Redesigning a three-helix binder for a phage tail assembly chaperone

The target is the phage tail assembly chaperone from *Acinetobacter tandoii*, possibly one domain of it. Proteins of this family help build phage tails. The binder is a small protein of 64 residues. Every structure and every binding outcome described here was computed, not measured in a laboratory.

Target sequence: MNTANAIALPNLASLFLAAADNREIETHEIEGLGKVGIKKLSIAARDEWVASEKHSTICLLQNAVCDPDTGSLVLKEIELERLKELPTTIVDSLIEKIFKHNGMKTVKDLREEQQSEELKNSKADQS

Starting binder sequence: MSAFEIAYEVFLKYKEAKKKGKVNKKVIFNFIEEVIKKAPDDDYDKMKAAYILQQLIENDLRAQ

Predicted starting complex, target first:
Amino acid sequence: MNTANAIALPNLASLFLAAADNREIETHEIEGLGKVGIKKLSIAARDEWVASEKHSTICLLQNAVCDPDTGSLVLKEIELERLKELPTTIVDSLIEKIFKHNGMKTVKDLREEQQSEELKNSKADQS
Amino acid sequence: MSAFEIAYEVFLKYKEAKKKGKVNKKVIFNFIEEVIKKAPDDDYDKMKAAYILQQLIENDLRAQ
Repeated sequence: MNTANAIALPNLASLFLAAADNREIETHEIEGLGKVGIKKLSIAARDEWVASEKHSTICLLQNAVCDPDTGSLVLKEIELERLKELPTTIVDSLIEKIFKHNGMKTVKDLREEQQSEELKNSKADQS
Repeated sequence: MSAFEIAYEVFLKYKEAKKKGKVNKKVIFNFIEEVIKKAPDDDYDKMKAAYILQQLIENDLRAQ
């Protein structure tokens, strides 16, 4: 391939690489922390979370919580023992945002969806 | 037992129900609730197990 056309147009593989390199970031204001970025999980990060048996929650935080401006995964620079000291309220808030940003459903979401489905079915009193 | 192992056990029950033609949206929610109840009494482990089961079922449905 030696034409200018190949230089000017992205191919499909390049689009996949761009998606991998530019995972979407949501910025959130977190009480006590200020602005925090939540980056979409990579496949590798999700697989790591699924496979982890210890410190699963910290694994998610380290692979998603970022500087909102640079996208740097800032919690990877912090020692595990220090991350274990994070307040549960902050951790709960961050995990909820990670799940939402990645289209993942919390237990609360699943139960609300089930209740909604049961309400639709129970309206069978409507003939 | 790990979240994956719990989810996989329940997934096998789903597969058996599917072979018998007994799977609908309500039944799938019941399997998801079963895995939530079986997972350790920690909200993060329950969310992980539920996520894994959902992915296993979605992949199975996509393959048919």

In the starting model, the binder met the target through its second and third helices. On helix 2, binder residues K25, F29, I32, E33 and I36 lay along a target stretch running from V107 to E117. K25 formed a salt bridge with the target's E117 and E33 formed one with R111, while I32 and I36 packed on L110 and V107. On helix 3, Y44, M47, K48, Y51 and I52 faced two other parts of the target, R46 to T57 and V91 to F99, and also reached M104, T106 and V107. K48 was the most heavily bonded residue, with hydrogen bonds to the backbone of W49, V50 and S52 and to S56. Each round below swapped one or more binder residues in the running best, which at first was this starting design.

The first round tried A50F, in the middle of helix 3. The predicted affinity class for A50F was compromised, and by a wide margin, so the running best stayed as it was. A50 is a small residue that only grazed the target's L110. With phenylalanine there, the model no longer settled on a placement against the target, so no new contacts can be read. A likely reason is that the large ring needs more room than alanine's methyl group had been using.

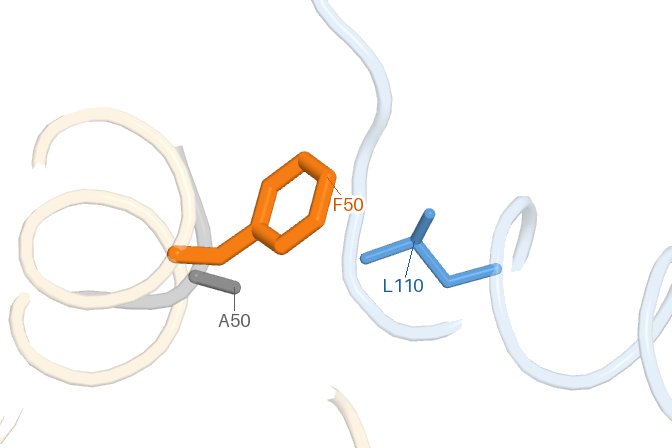
The A50F swap in close-up, with the old side chain in gray, the new one in orange and the target's L110 in blue. Dashes in these pictures mark polar contacts in a single prediction; the discussion ignores those that don't recur across predictions.

The next round tried I32M, on helix 2. When I32M was introduced into the running best, predicted binding held about steady, and the swap was not kept. I32 packed on the target's L110, and so did M32. Both side chains are apolar and of similar size, which probably explains why the exchange made so little difference.

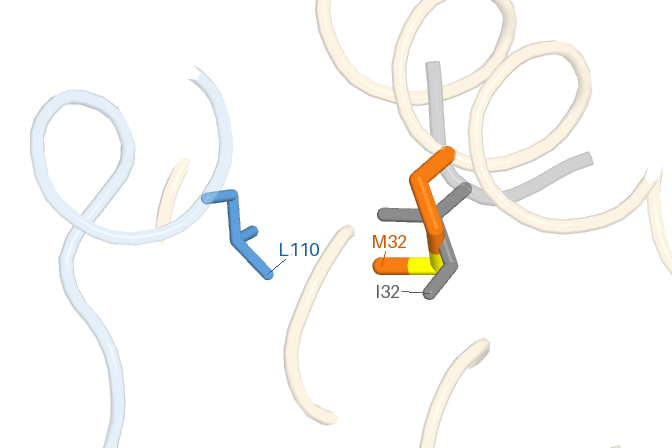
Close-up of I32M beside the target's L110.

Position 50 came up again, this time as A50E. The sequence containing A50E was predicted to bind the target far more loosely, and the running best was unchanged. The light touch of A50 on L110 was replaced by no dependable placement at all. Glutamate is both larger than alanine and charged, and either property could be unwelcome beside an apolar leucine.

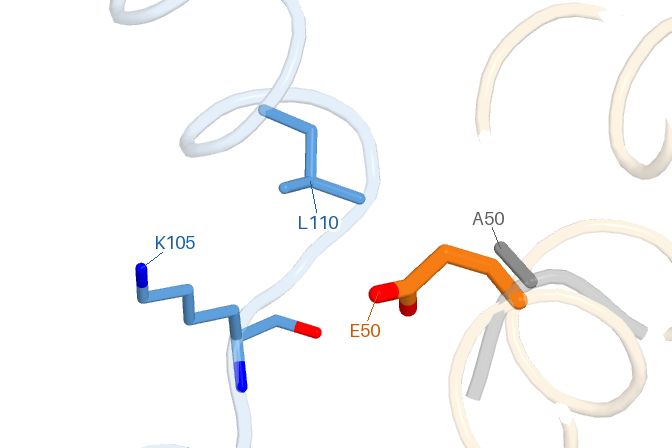
Close-up of A50E, with the target's K105 and L110.

The following round combined three swaps: E33V on helix 2, and D43L and Y44G at the start of helix 3. With all three in place, the binder was predicted to outbind the running best, and it became the new one. E33 gave up its salt bridge with R111, and V33 found no lasting contact of its own. D43 had touched nothing steadily, whereas L43 packed on the target's D92 and I95. Y44 had packed on T57, V91 and I95 and bonded to D92; G44 instead made hydrogen bonds from its own backbone to W49 and T57. The binder also shifted slightly in its seat, and K25 gained packing on E113. The new apolar contact at L43 may have helped, but the three swaps came together and none can be credited alone.

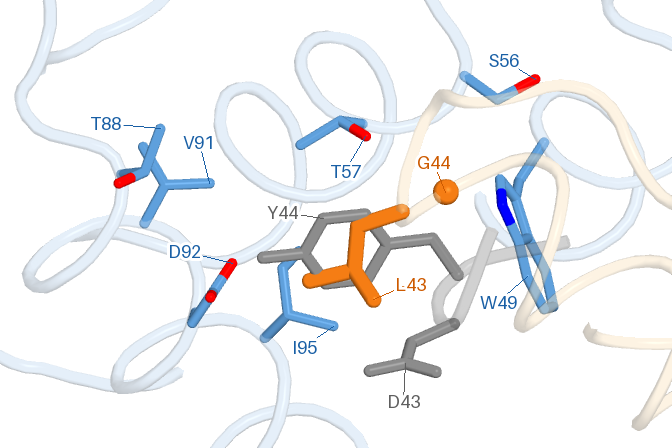
Close-up of Y44G and D43L, with the target's W49, S56, T57, T88, V91, D92 and I95.

Y51M, on helix 3, was tried next. With Y51M, the predicted hold of the binder on the target loosened greatly, and the swap was dropped. Y51 had packed on the target's W49, V50 and M104. With methionine the model lost its definite placement. Methionine is apolar but has no aromatic ring, so the ring of Y51 probably matters to this patch.

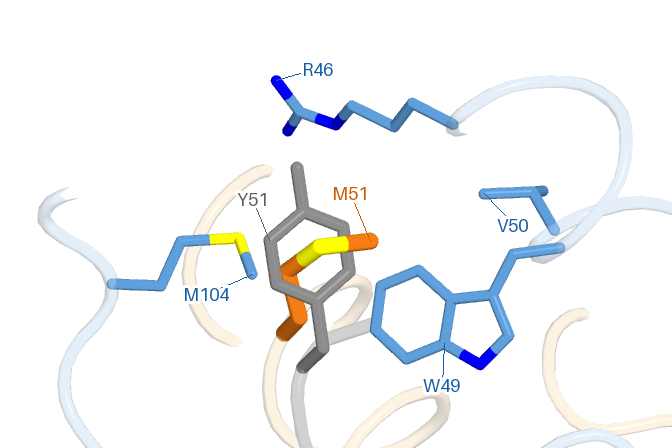
Close-up of Y51M, with the target's R46, W49, V50 and M104.

Another round of three swaps followed: K25Q on helix 2, D42N in the loop before helix 3, and L43I. The predicted affinity class for this trio was compromised, and the running best stood. K25 had packed on E113, Q114 and E117, and Q25 kept no steady contact. D42 had bonded to T57, both side chain and backbone, and N42 did not. I43 still packed on D92 and I95, as L43 had. Nearby, K26 lost a salt bridge with E118. Removing a positive charge that faced acidic residues is a plausible cost, though the swaps cannot be separated.

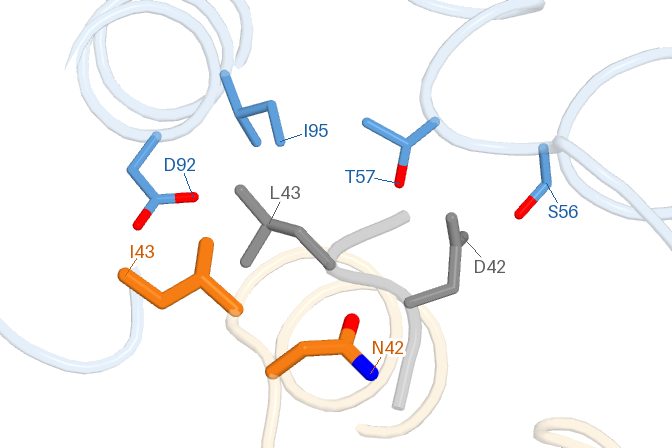
Close-up of L43I and D42N, with the target's S56, T57, D92 and I95.

The next swap was K26L, on helix 2. When K26L was introduced into the running best, predicted binding improved, and the swap was carried forward. K26 had packed on Q114 and formed a salt bridge with E118. L26 gave up that bridge and packed on E117, E118 and N121. Around it, N30 gained a hydrogen bond to Q114, and V33 now packed on R111. The broader packing probably made up for the lost charge pair, since even glutamate and asparagine side chains have carbon portions that leucine can cover.

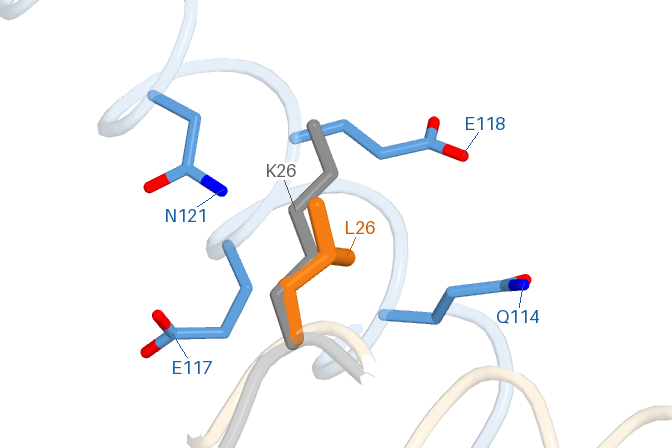
Close-up of K26L, with the old binder laid onto the new pose and the target's Q114, E117, E118 and N121 shown.

N30L, D42Y and K48E were then tried together. The sequence containing them was predicted to bind the target far more loosely, and none was kept. N30 had bonded to Q114 and D42 to T57. K48 had bonded to the backbone of W49 and S52 and to the side chains of S52 and S56, while packing on W49 and V50. None of these contacts could be traced in the variant, whose placement was unsettled. Reversing the charge at such a heavily bonded lysine is a reasonable suspect, but the other two swaps may share the blame.

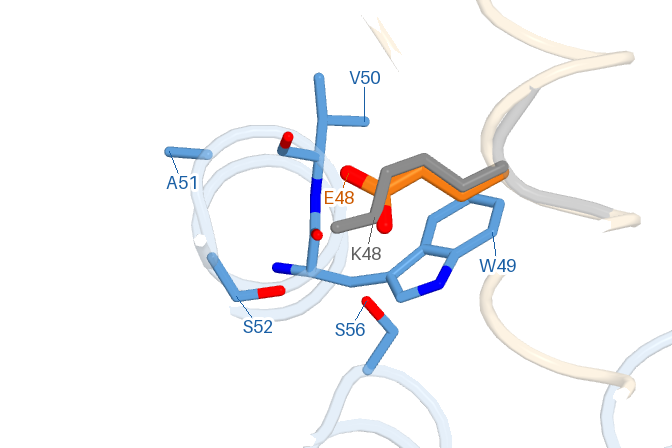
Close-up of K48E, laid onto the earlier design's pose, with the target's W49, V50, A51, S52 and S56.

The following round paired N30Q on helix 2 with L43I and Q54D on helix 3. With the three in place, the binder was predicted to underperform the running best, which was retained. Q30 lost the bond that N30 made to Q114, although both side chains carry an amide. L43 had packed on D92, I95 and V107, while I43 packed on T57 and I95. Q54 had only brushed L110, and D54 did not reach the target. I36 also lost its packing on L110. The thinner set of contacts fits the weaker prediction, without showing which swap mattered most.

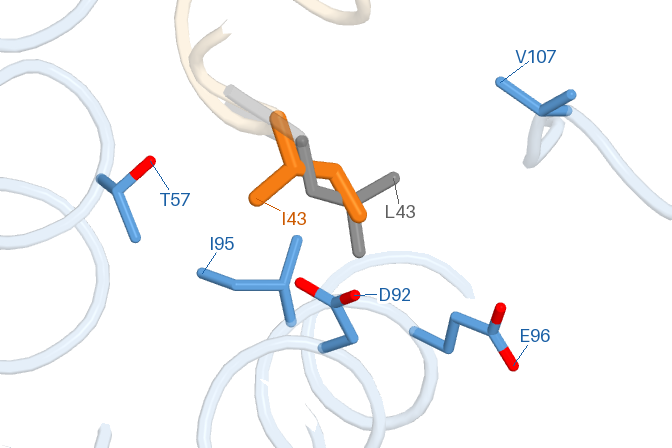
Close-up of L43I, with the target's T57, D92, I95, E96 and V107.

D42E, in the loop, was tried alone. With D42E, the predicted hold of the binder on the target tightened, and the swap joined the running best. This happened even though D42 had bonded to T57 and E42 touched nothing steadily. G44 lost its backbone bonds to W49 and T57, and D45 lost one to S56. In return, L43 and M47 packed on E96, and K48 bonded to the backbone of V50. The charge was unchanged, and these mixed gains and losses do not clearly explain the improvement.

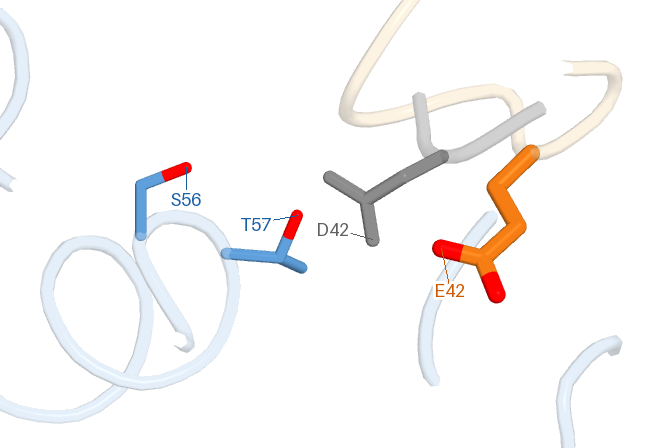
Close-up of D42E, with the target's S56 and T57.

Position 26 was revisited with L26F. The predicted affinity class for L26F was compromised, again by a wide margin, and leucine stayed. F26 packed on the same three target residues as L26: E117, E118 and N121. The contacts therefore do not explain the drop. Phenylalanine is bulkier and more rigid, and may simply fit less well.

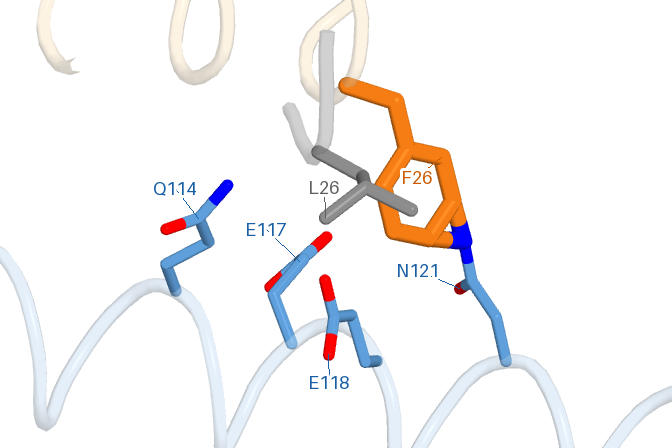
Close-up of L26F, with the target's Q114, E117, E118 and N121.

M47I, on helix 3, came next. When M47I was introduced into the running best, predicted binding declined sharply, and the swap was discarded. M47 had packed on I95, E96, F99 and T106, whereas I47 reached only F99. The whole binder shifted, and L26 lost its packing on E117, E118 and N121. That distant loss may account for more of the decline than the change at position 47 itself.

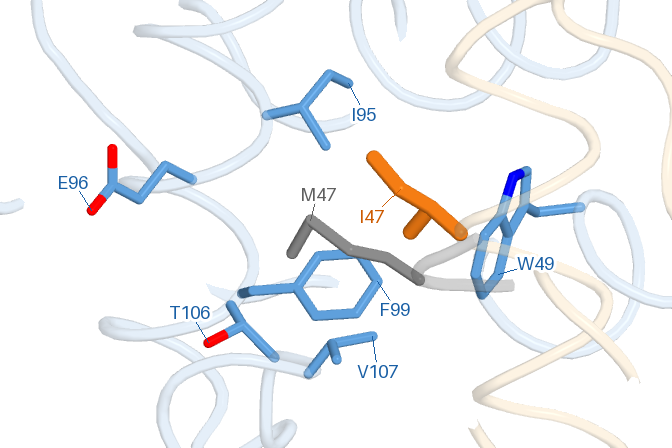
Close-up of M47I, with the target's W49, I95, E96, F99, T106 and V107.

Three helix 2 swaps were then made at once: L26N, I32F and I36E. The sequence containing them was predicted to bind the target far more loosely, and the running best remained. L26 had packed on E117, E118 and N121, I32 on L110, and I36 on V107 and L110. The variant found no reliable placement. Glutamate at position 36 would put a charge among apolar target residues, a likely penalty, though its share cannot be isolated.

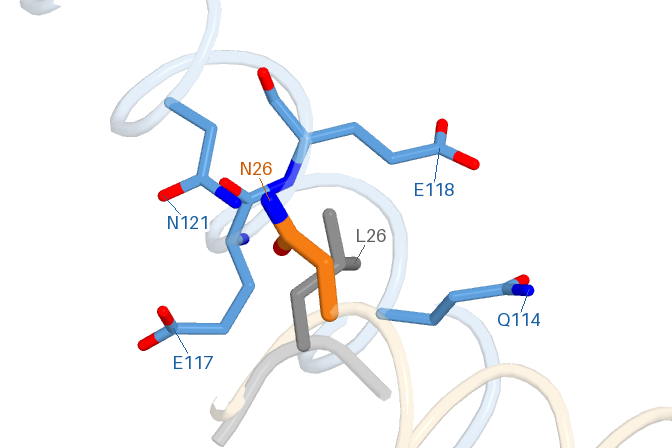
Close-up of L26N, laid onto the earlier design's pose, with the target's Q114, E117, E118 and N121.

N30D tested position 30 by itself. With N30D in place, the binder was predicted to underperform the running best by a large margin, and asparagine was kept. N30 had bonded to Q114; D30 only grazed it. V33 lost its packing on Q114, and I36 its packing on L110. Aspartate is about the size of asparagine but negatively charged, and this stretch of the target already carries E113, E117 and E118, so repulsion is a plausible cause.

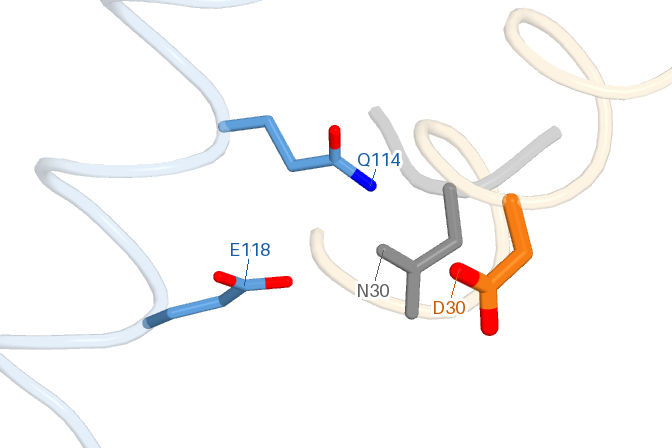
Close-up of N30D, with the target's Q114 and E118.

A50G examined the smallest possible side chain at position 50. With A50G, the predicted hold of the binder on the target loosened greatly, and alanine stayed. The faint contact with L110 disappeared, and I36 also stopped packing on that residue. Glycine makes a helix more flexible, which may have cost more than the lost methyl group.

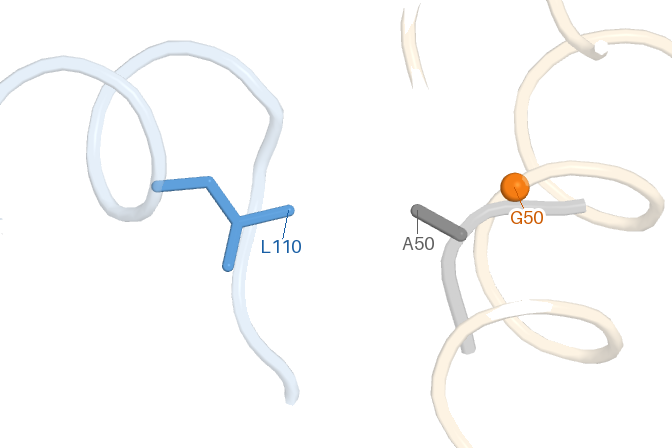
Close-up of A50G beside the target's L110.

F29Y, L43Y and K48W were tried together. The predicted affinity class for this trio was compromised severely, and none was adopted. F29 had packed on E113, Q114 and E117, L43 on D92, E96 and V107, and K48 had combined packing on W49, V50 and S56 with bonds to the backbone of W49, V50 and S52. The variant did not settle into a trustworthy position. Tryptophan lacks lysine's charge and cannot replace its several bonds, which may have contributed.

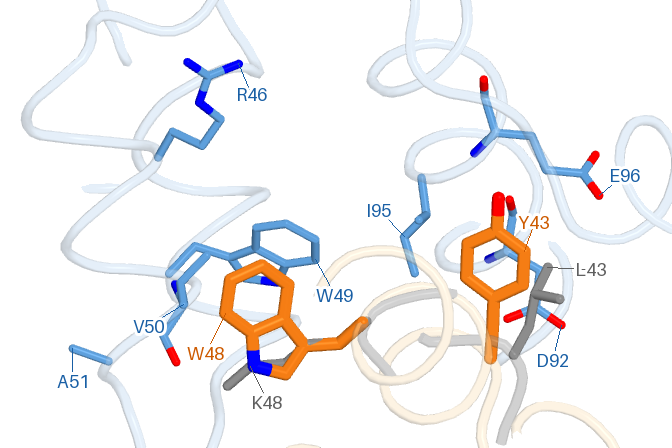
Close-up of K48W and L43Y, laid onto the earlier design's pose, with the target's R46, W49, V50, A51, D92, I95 and E96.

Position 47 returned with M47S. When M47S was introduced into the running best, predicted binding improved, and serine was carried forward. M47 had packed on I95, E96, F99 and T106; S47 kept only F99. Fewer contacts cannot explain a gain. Serine's small size may relieve crowding here, but that is a guess.

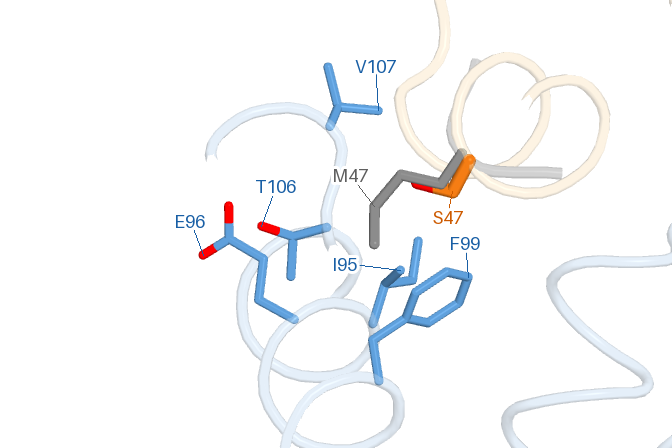
Close-up of M47S, with the target's I95, E96, F99, T106 and V107.

V33E and I36M on helix 2 were joined by S47V on helix 3. The sequence containing all three was predicted to bind the target far more loosely, and the running best did not change. V33 had packed on Q114, I36 on V107 and L110, and S47 on F99. No stable placement emerged for the variant. A new negative charge at position 33, close to the target's acidic stretch, may have hurt, but the result belongs to the trio.

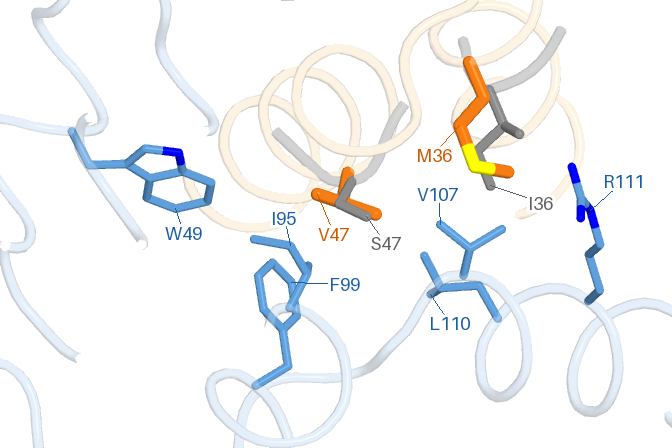
Close-up of S47V and I36M, with the target's W49, I95, F99, V107, L110 and R111.

The overall best was therefore the design completed by M47S. It differs from the start by K26L, E33V, D42E, D43L, Y44G and M47S, and was predicted to bind far better.

Final binder sequence: MSAFEIAYEVFLKYKEAKKKGKVNKLVIFNFIVEVIKKAPDELGDKSKAAYILQQLIENDLRAQ

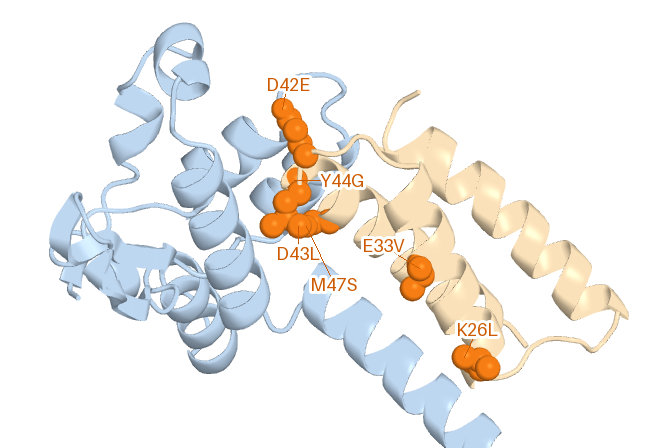
The whole final complex, with the target in pale blue, the binder in pale orange and the side chains that differ from the start as orange spheres.

Taken together, the predictions favor a binder that lays two helices on this target and matches each part in kind. Toward V107 and L110, helix 2 wants apolar side chains at 32 and 36; isoleucine and methionine were nearly equal at 32. Toward the stretch from E113 to N121, they favor leucine at 26, where phenylalanine alone did far worse, and asparagine at 30, where aspartate alone did far worse. Phenylalanine at 29 and lysine at 25 also look worth keeping, though their replacements were tested only in groups. Added negative charge is best avoided along this acidic face.

On helix 3, the predictions favor tyrosine at 51, against W49, V50 and M104, and lysine at 48, which holds the backbone of W49, V50 and S52; the evidence for lysine comes only from grouped swaps. Position 50 should stay alanine, since larger, charged and smaller replacements all failed there. Position 47 favors serine over methionine and disfavors isoleucine, so more contact is not always better. Leucine at 43, valine at 33 and glycine at 44 arrived together in a better design, and their separate worth remains unknown. Glutamate at 42 helped for reasons the contacts do not reveal.